Researcher: A lone tryptophan sits in a helix at this site, among strands and loops of the target, a gamma-butyrobetaine hydroxylase-like N-terminal domain-containing protein from Nitrobacteraceae.

The target sequence is: MSVAPSKLARIDVAPARIGVSADLDALELVLDHGEQLRLPAGALRAACRCAFCVRARIDGVFPERFDGLAITGVAPIGGYAVNLAFSDGHNRGIYPWSLLRALGDE

The starting design, a 79-residue minibinder, is: PEERVVRIRGVRVRIRIDGRFVTITRIPPYSASLRKLRLVMREAMREVERMLAARGESLENFRILLDIRPVPEEEAENQ

How does it sit on the target?

Modeller: Its first helix lies against target loops, and its fourth strand makes backbone hydrogen bonds with target strands. All structures and binding effects here are computed estimates, which only experiments could confirm.

Researcher: Is the binder edit Phe62→Arg predicted to improve on the start?

Modeller: No, it comes out roughly equal. Phe62, on the fourth strand, only grazes target Ala16, Arg17 and Ile18. Arginine gains a backbone hydrogen bond to Ile18 without a clear benefit, so the start remains the working design.

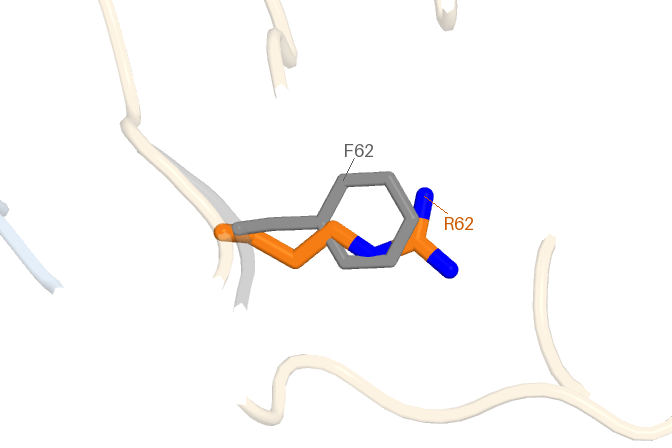
Phe62→Arg, with no target residue near enough to draw; close-ups show old side chains in gray, new ones in orange and target residues in blue. In every panel, a dashed line is a polar contact in that particular model; the text goes by what most predictions agree on, which may be fewer bonds.

Researcher: Would Leu34→Phe be considered an affinity-maturing edit?

Modeller: No, it is predicted to erode affinity sharply. Leu34, in the binder's first helix, rests against target Ala70 and Ser87. With phenylalanine there is no reliable binding arrangement, perhaps because a rigid ring suits this spot less well than leucine's compact branch.

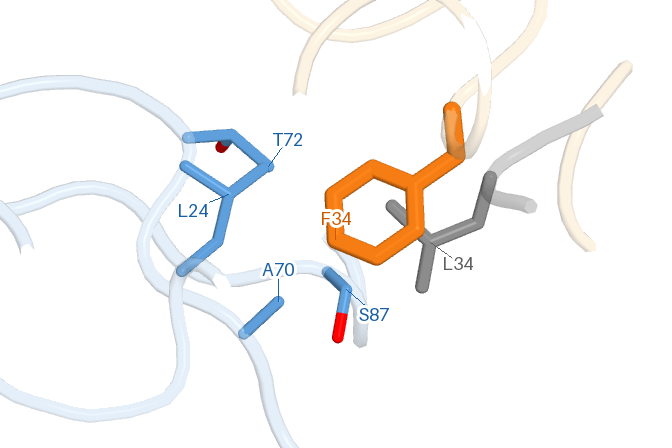
Leu34→Phe, with target Leu24, Ala70, Thr72 and Ser87.

Researcher: Does binding rise after Arg42→Ile?

Modeller: No, predicted binding falls steeply. Arg42, on the same helix, forms a salt bridge with target Asp23, and the isoleucine variant cannot be placed with confidence. Putting a greasy, β-branched side chain in a helix beside an acidic residue may cost more than the salt bridge alone.

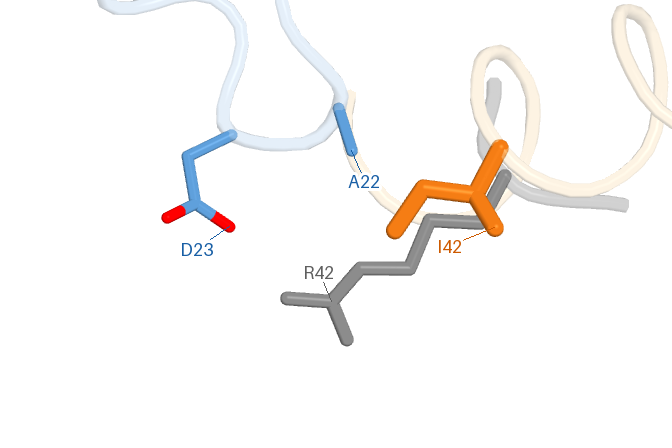
Arg42→Ile, with target Ala22 and Asp23.

Researcher: Does Met41→Asn + Leu66→Met + Asp67→Ser help or hurt?

Modeller: It hurts in the prediction, and the pose becomes uncertain. Beforehand, binder Met41 touches target Leu24, Leu66 covers Val20, Thr72, Gly73 and Val74, and Asp67 just brushes Thr72. Disturbing two hydrophobic contacts is a plausible cause, but the three edits cannot be separated.

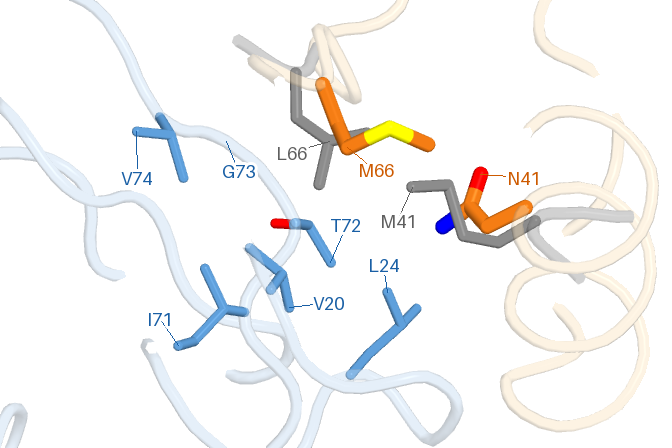
Leu66→Met and Met41→Asn laid onto the earlier pose, with target Val20, Leu24, Ile71, Thr72, Gly73 and Val74.

Researcher: How does Phe62→Gly change affinity?

Modeller: It probably lowers it, and no dependable complex emerges. Phe62 has so little contact with the target that lost packing hardly explains this. Glycine may instead loosen the binder strand that has to pair with the target.

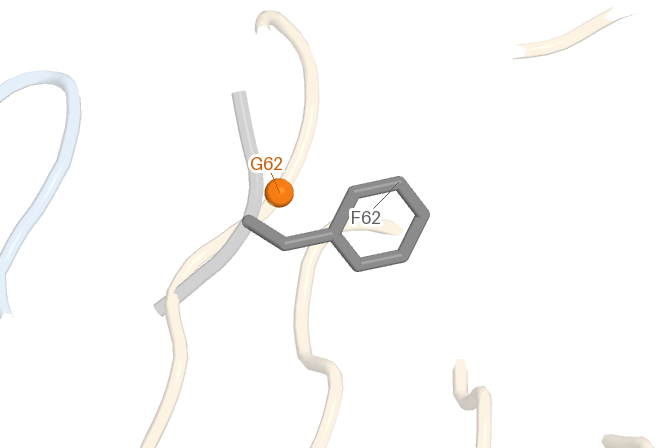
Phe62→Gly, with no target residue near enough to draw.

Researcher: Is Arg38→Asn + Glu60→Gln + Phe62→Met likely to be harmful?

Modeller: Yes, likely very harmful, with no settled pose. Arg38 reaches from the binder's helix to hydrogen-bond with the backbone of target Asp23, and lies against Asp23 and Leu24. Asparagine may be too short for that. Glu60 and Phe62 only skim the target around Arg17, though their edits could contribute.

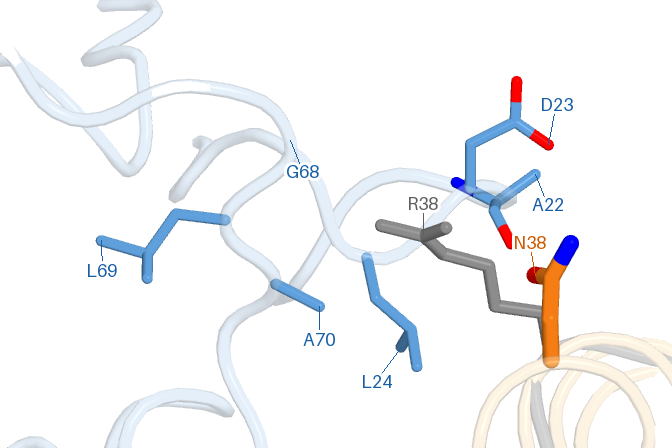
Arg38→Asn laid onto the earlier pose, with target Ala22, Asp23, Leu24, Gly68, Leu69 and Ala70.

Researcher: Is Leu59→Ala + Glu60→Phe + Phe62→Ile predicted to beat the working design?

Modeller: No, it is a step backward, and its placement is unclear. These binder residues, in a loop and the start of the fourth strand, make only glancing contact near target Arg17. The contacts don't explain the loss.

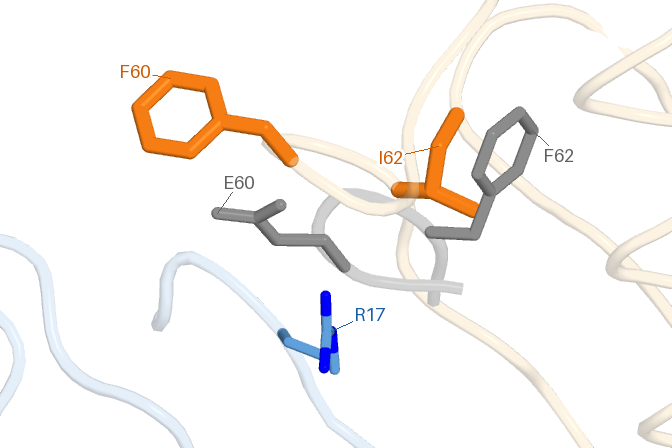
Phe62→Ile and Glu60→Phe, with target Arg17.

Researcher: Would Met41→Phe + Arg42→His + Ile64→Val mature affinity?

Modeller: Yes, the predicted gain is large, and this becomes the working design. Where binder Met41 reaches only target Leu24, phenylalanine spans Val20, Ala22 and Leu24, a nonpolar patch suited to a broad ring. His42 has no lasting target contact, so the Asp23 salt bridge is dispensable in this combination. Val64 keeps the backbone bond to Ile18 but loses contact with Gly19. The ring is an attractive explanation, though this round alone cannot assign credit.

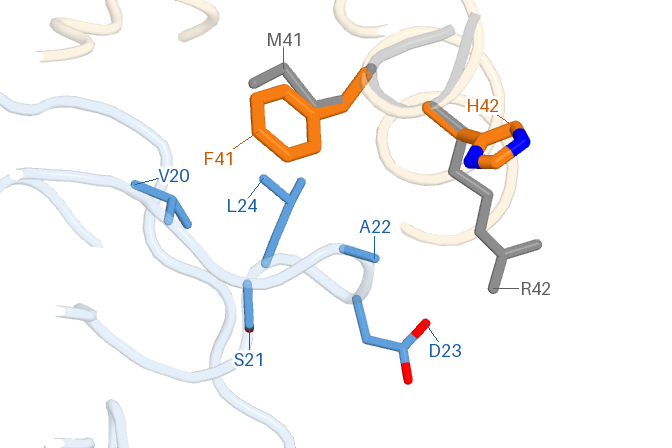
Met41→Phe and Arg42→His, with target Val20, Ser21, Ala22, Asp23 and Leu24.

Researcher: Does binding rise after Phe41→His + Glu60→Gln + Arg69→Gln?

Modeller: No, it is expected to fall a long way, and the complex is poorly defined. In the working design, binder Glu60's backbone hydrogen-bonds to target Arg17, and Arg69 leans on Thr72 and Ala85. Histidine's smaller, polar ring may be a poor match for the patch Phe41 covers, but the other edits may share the blame.

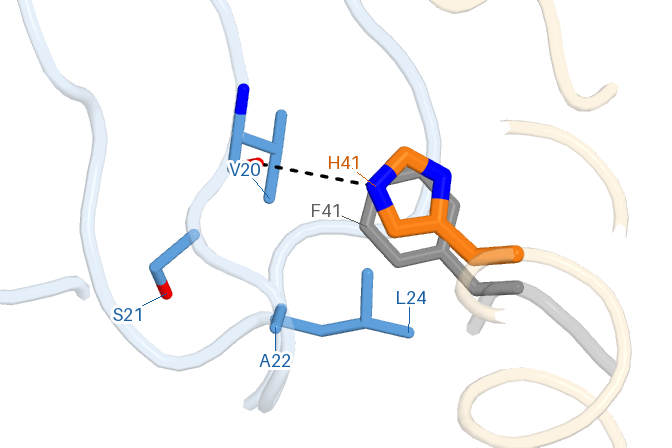
Phe41→His, with target Val20, Ser21, Ala22 and Leu24.

Researcher: Does Phe41→Met by itself help or hurt?

Modeller: It hurts badly in the prediction. Methionine again touches only target Leu24, giving up Val20 and Ala22. Since His42 and Val64 stay in place, this isolates binder position 41 and supports the ring as a major source of the earlier gain.

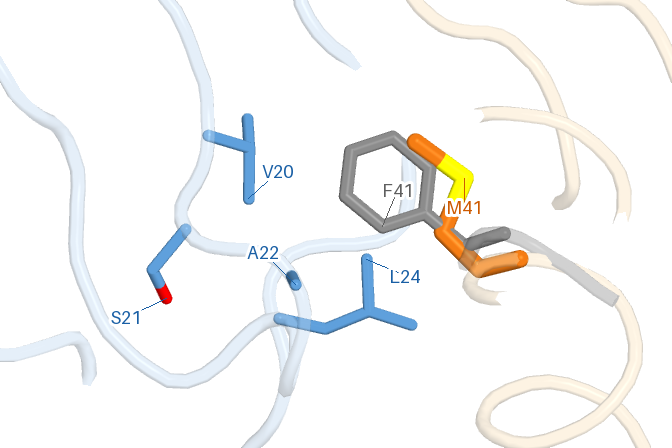
Phe41→Met, with target Val20, Ser21, Ala22 and Leu24.

Researcher: How does Leu34→Phe change affinity in the present working design?

Modeller: It probably lowers it greatly. This time the ring is modelled against target Ala70 and Ser87, the same partners leucine has, so the contacts don't show the cause. A large loss in both backgrounds suggests a poor fit in size or shape.

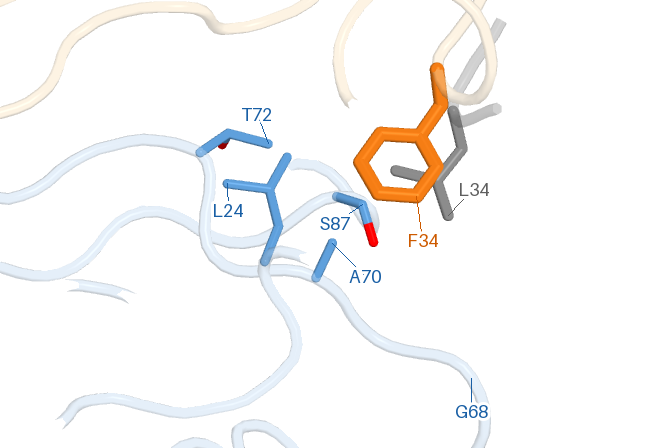
Leu34→Phe, with target Leu24, Gly68, Ala70, Thr72 and Ser87.

Researcher: Is Val64→Ile likely to be harmful?

Modeller: No, likely neutral. Both residues make the backbone bond to target Ile18, and isoleucine's added contact with Ile18 and Gly19 brings no clear reward. Either β-branched residue seems to suit this binder strand, and Val64 stays.

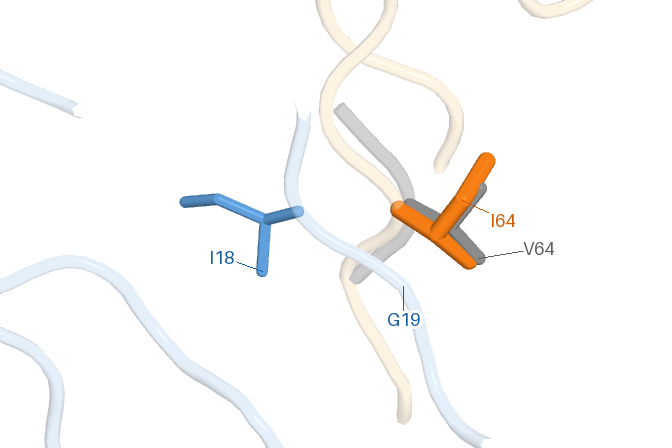
Val64→Ile, with target Ile18 and Gly19.

Researcher: Is Arg63→Trp predicted to be an improvement?

Modeller: Yes, an improvement, and it joins the working design. Arg63, on the binder's fourth strand, touches target Ile18 and hydrogen-bonds to the Pro15 backbone. Tryptophan keeps both interactions and spreads across Ala14, Pro15, Arg17 and the target's own tryptophan, Trp97. Its indole presumably suits the spot by offering a wide nonpolar face along with a hydrogen-bond donor.

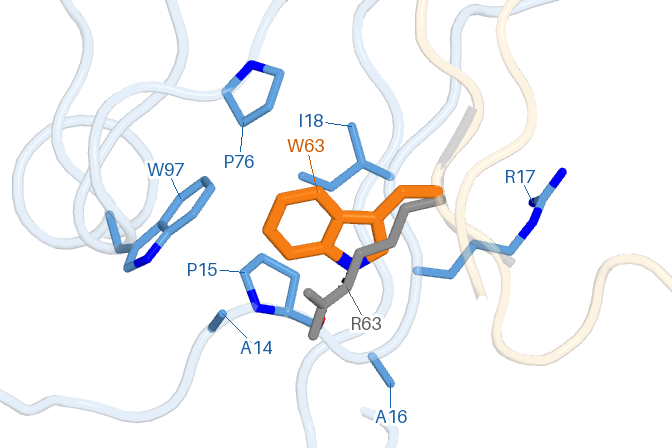
Arg63→Trp, with target Ala14, Pro15, Ala16, Arg17, Ile18, Pro76 and Trp97.

Researcher: Would Arg38→Tyr + Trp63→Phe + Leu66→Gln count as affinity-maturing?

Modeller: No, predicted affinity erodes severely, leaving no trustworthy pose. Three binder contacts change at once: Arg38 at target Asp23 and Leu24, Trp63 around Pro15 and Trp97, and Leu66 along Thr72 to Val74. Phenylalanine lacks the indole's donor and glutamine makes a hydrophobic contact polar, but no single edit can be blamed.

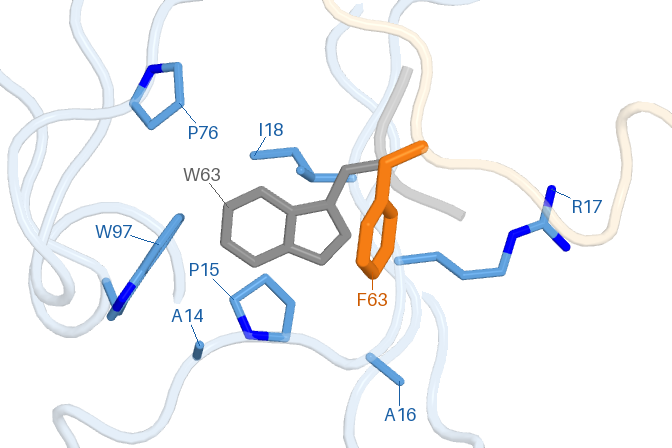
Trp63→Phe, with target Ala14, Pro15, Ala16, Arg17, Ile18, Pro76 and Trp97.

Researcher: Does binding rise after Glu60→Ser?

Modeller: No, it stays flat in the prediction. Either residue in this binder loop is only just in reach of target Arg17, so the negative charge appears to matter little. Binder Trp63 picks up a hydrogen bond to the backbone of target Ala16, without an evident advantage. Glu60 stays.

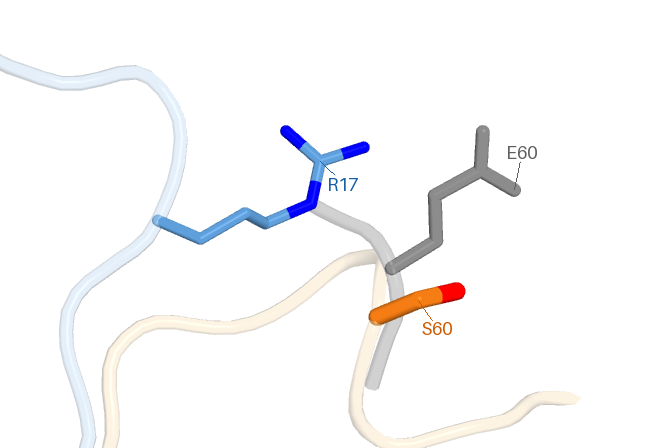
Glu60→Ser, with target Arg17.

Researcher: Does Leu59→Met + Trp63→Arg + Glu77→Leu help or hurt?

Modeller: It is predicted to hurt a great deal. Binder Arg63 retains the bond to target Pro15 and the contact with Ile18, but loses the wider coverage, including Trp97. Position 59 still only grazes Arg17, and position 77 has no steady contact either way. Losing the indole probably matters, though the drop exceeds its earlier gain, so the other edits may add to it.

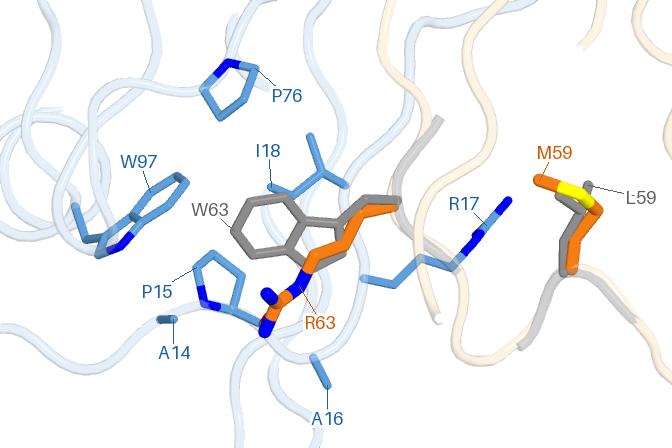
Trp63→Arg and Leu59→Met, with target Ala14, Pro15, Ala16, Arg17, Ile18, Pro76 and Trp97.

Researcher: How does Phe41→Trp change affinity?

Modeller: It probably leaves it about unchanged. Tryptophan still covers target Ala22 and Leu24, and trades the Val20 contact for a hydrogen bond to the Ser21 backbone. Either large aromatic seems to serve, and the working design keeps Phe41.

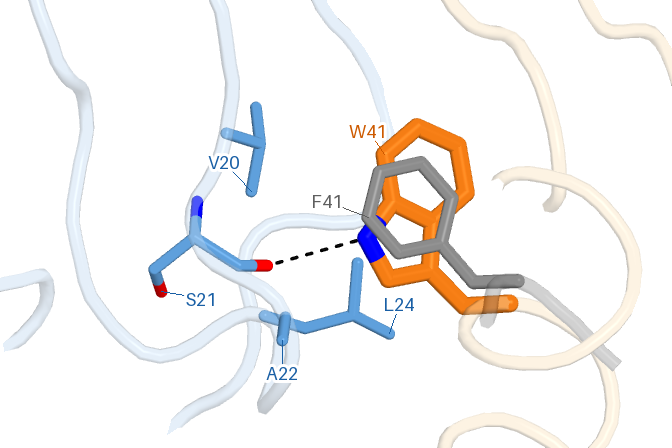
Phe41→Trp, with target Val20, Ser21, Ala22 and Leu24.

Researcher: Is Phe62→Lys likely to be harmful?

Modeller: No, likely beneficial, and it is carried forward. Lysine replaces phenylalanine's glancing contacts with a backbone hydrogen bond to target Ile18. Elsewhere, binder Arg20 gains a bond to the target's Pro15 backbone, Trp63 reaches Pro76 and binder Pro70 meets Thr72, while binder Arg69 leaves Ala85. Arginine at 62 makes the same Ile18 bond in the starting design without a gain, so that bond alone is an unlikely explanation. The benefit may come from the wider settling of the interface in this background.

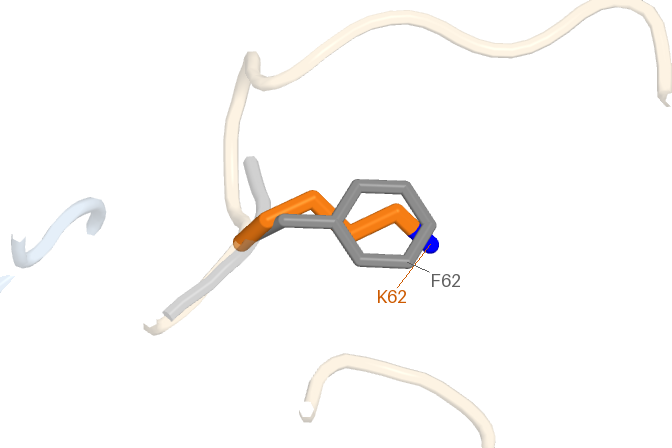
Phe62→Lys, with no target residue near enough to draw.

Researcher: Which design comes out best overall?

Modeller: The one carrying Met41→Phe + Arg42→His + Phe62→Lys + Arg63→Trp + Ile64→Val. It is predicted to bind far better than the start, with a confidently modelled interface.

Its sequence is: PEERVVRIRGVRVRIRIDGRFVTITRIPPYSASLRKLRLVFHEAMREVERMLAARGESLENKWVLLDIRPVPEEEAENQ

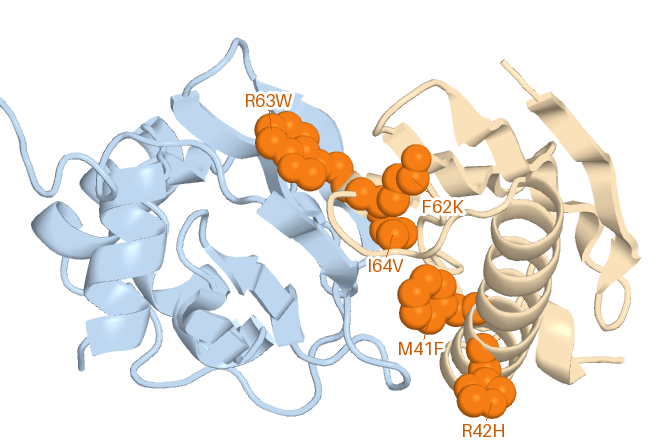
The whole final complex, with the target in pale blue, the binder in pale orange and side chains that differ from the start as orange spheres.

Researcher: What does this target want from a binder?

Modeller: The predictions favor two aromatic anchors: phenylalanine or tryptophan at binder position 41, over the target patch of Val20, Ala22 and Leu24, and tryptophan at 63, beside target Pro15, Ile18 and Trp97. They also favor backbone pairing, with binder residues 62 and 64 bonding to target Ile18, 66 to Val74 and 68 to Thr72. Valine or isoleucine serves at 64, and lysine is favored at 62, apparently indirectly.

Leucine is preferred at binder position 34, against target Ala70 and Ser87. Arg38, at target Asp23, and Leu66, along Thr72 to Val74, look worth keeping, although they change only alongside other edits. The salt bridge from position 42 and the charge at 60 appear optional. The choices to avoid, on these predictions, are phenylalanine at 34, methionine and probably small polar residues at 41, isoleucine at 42, glycine at 62 and giving up the indole at 63.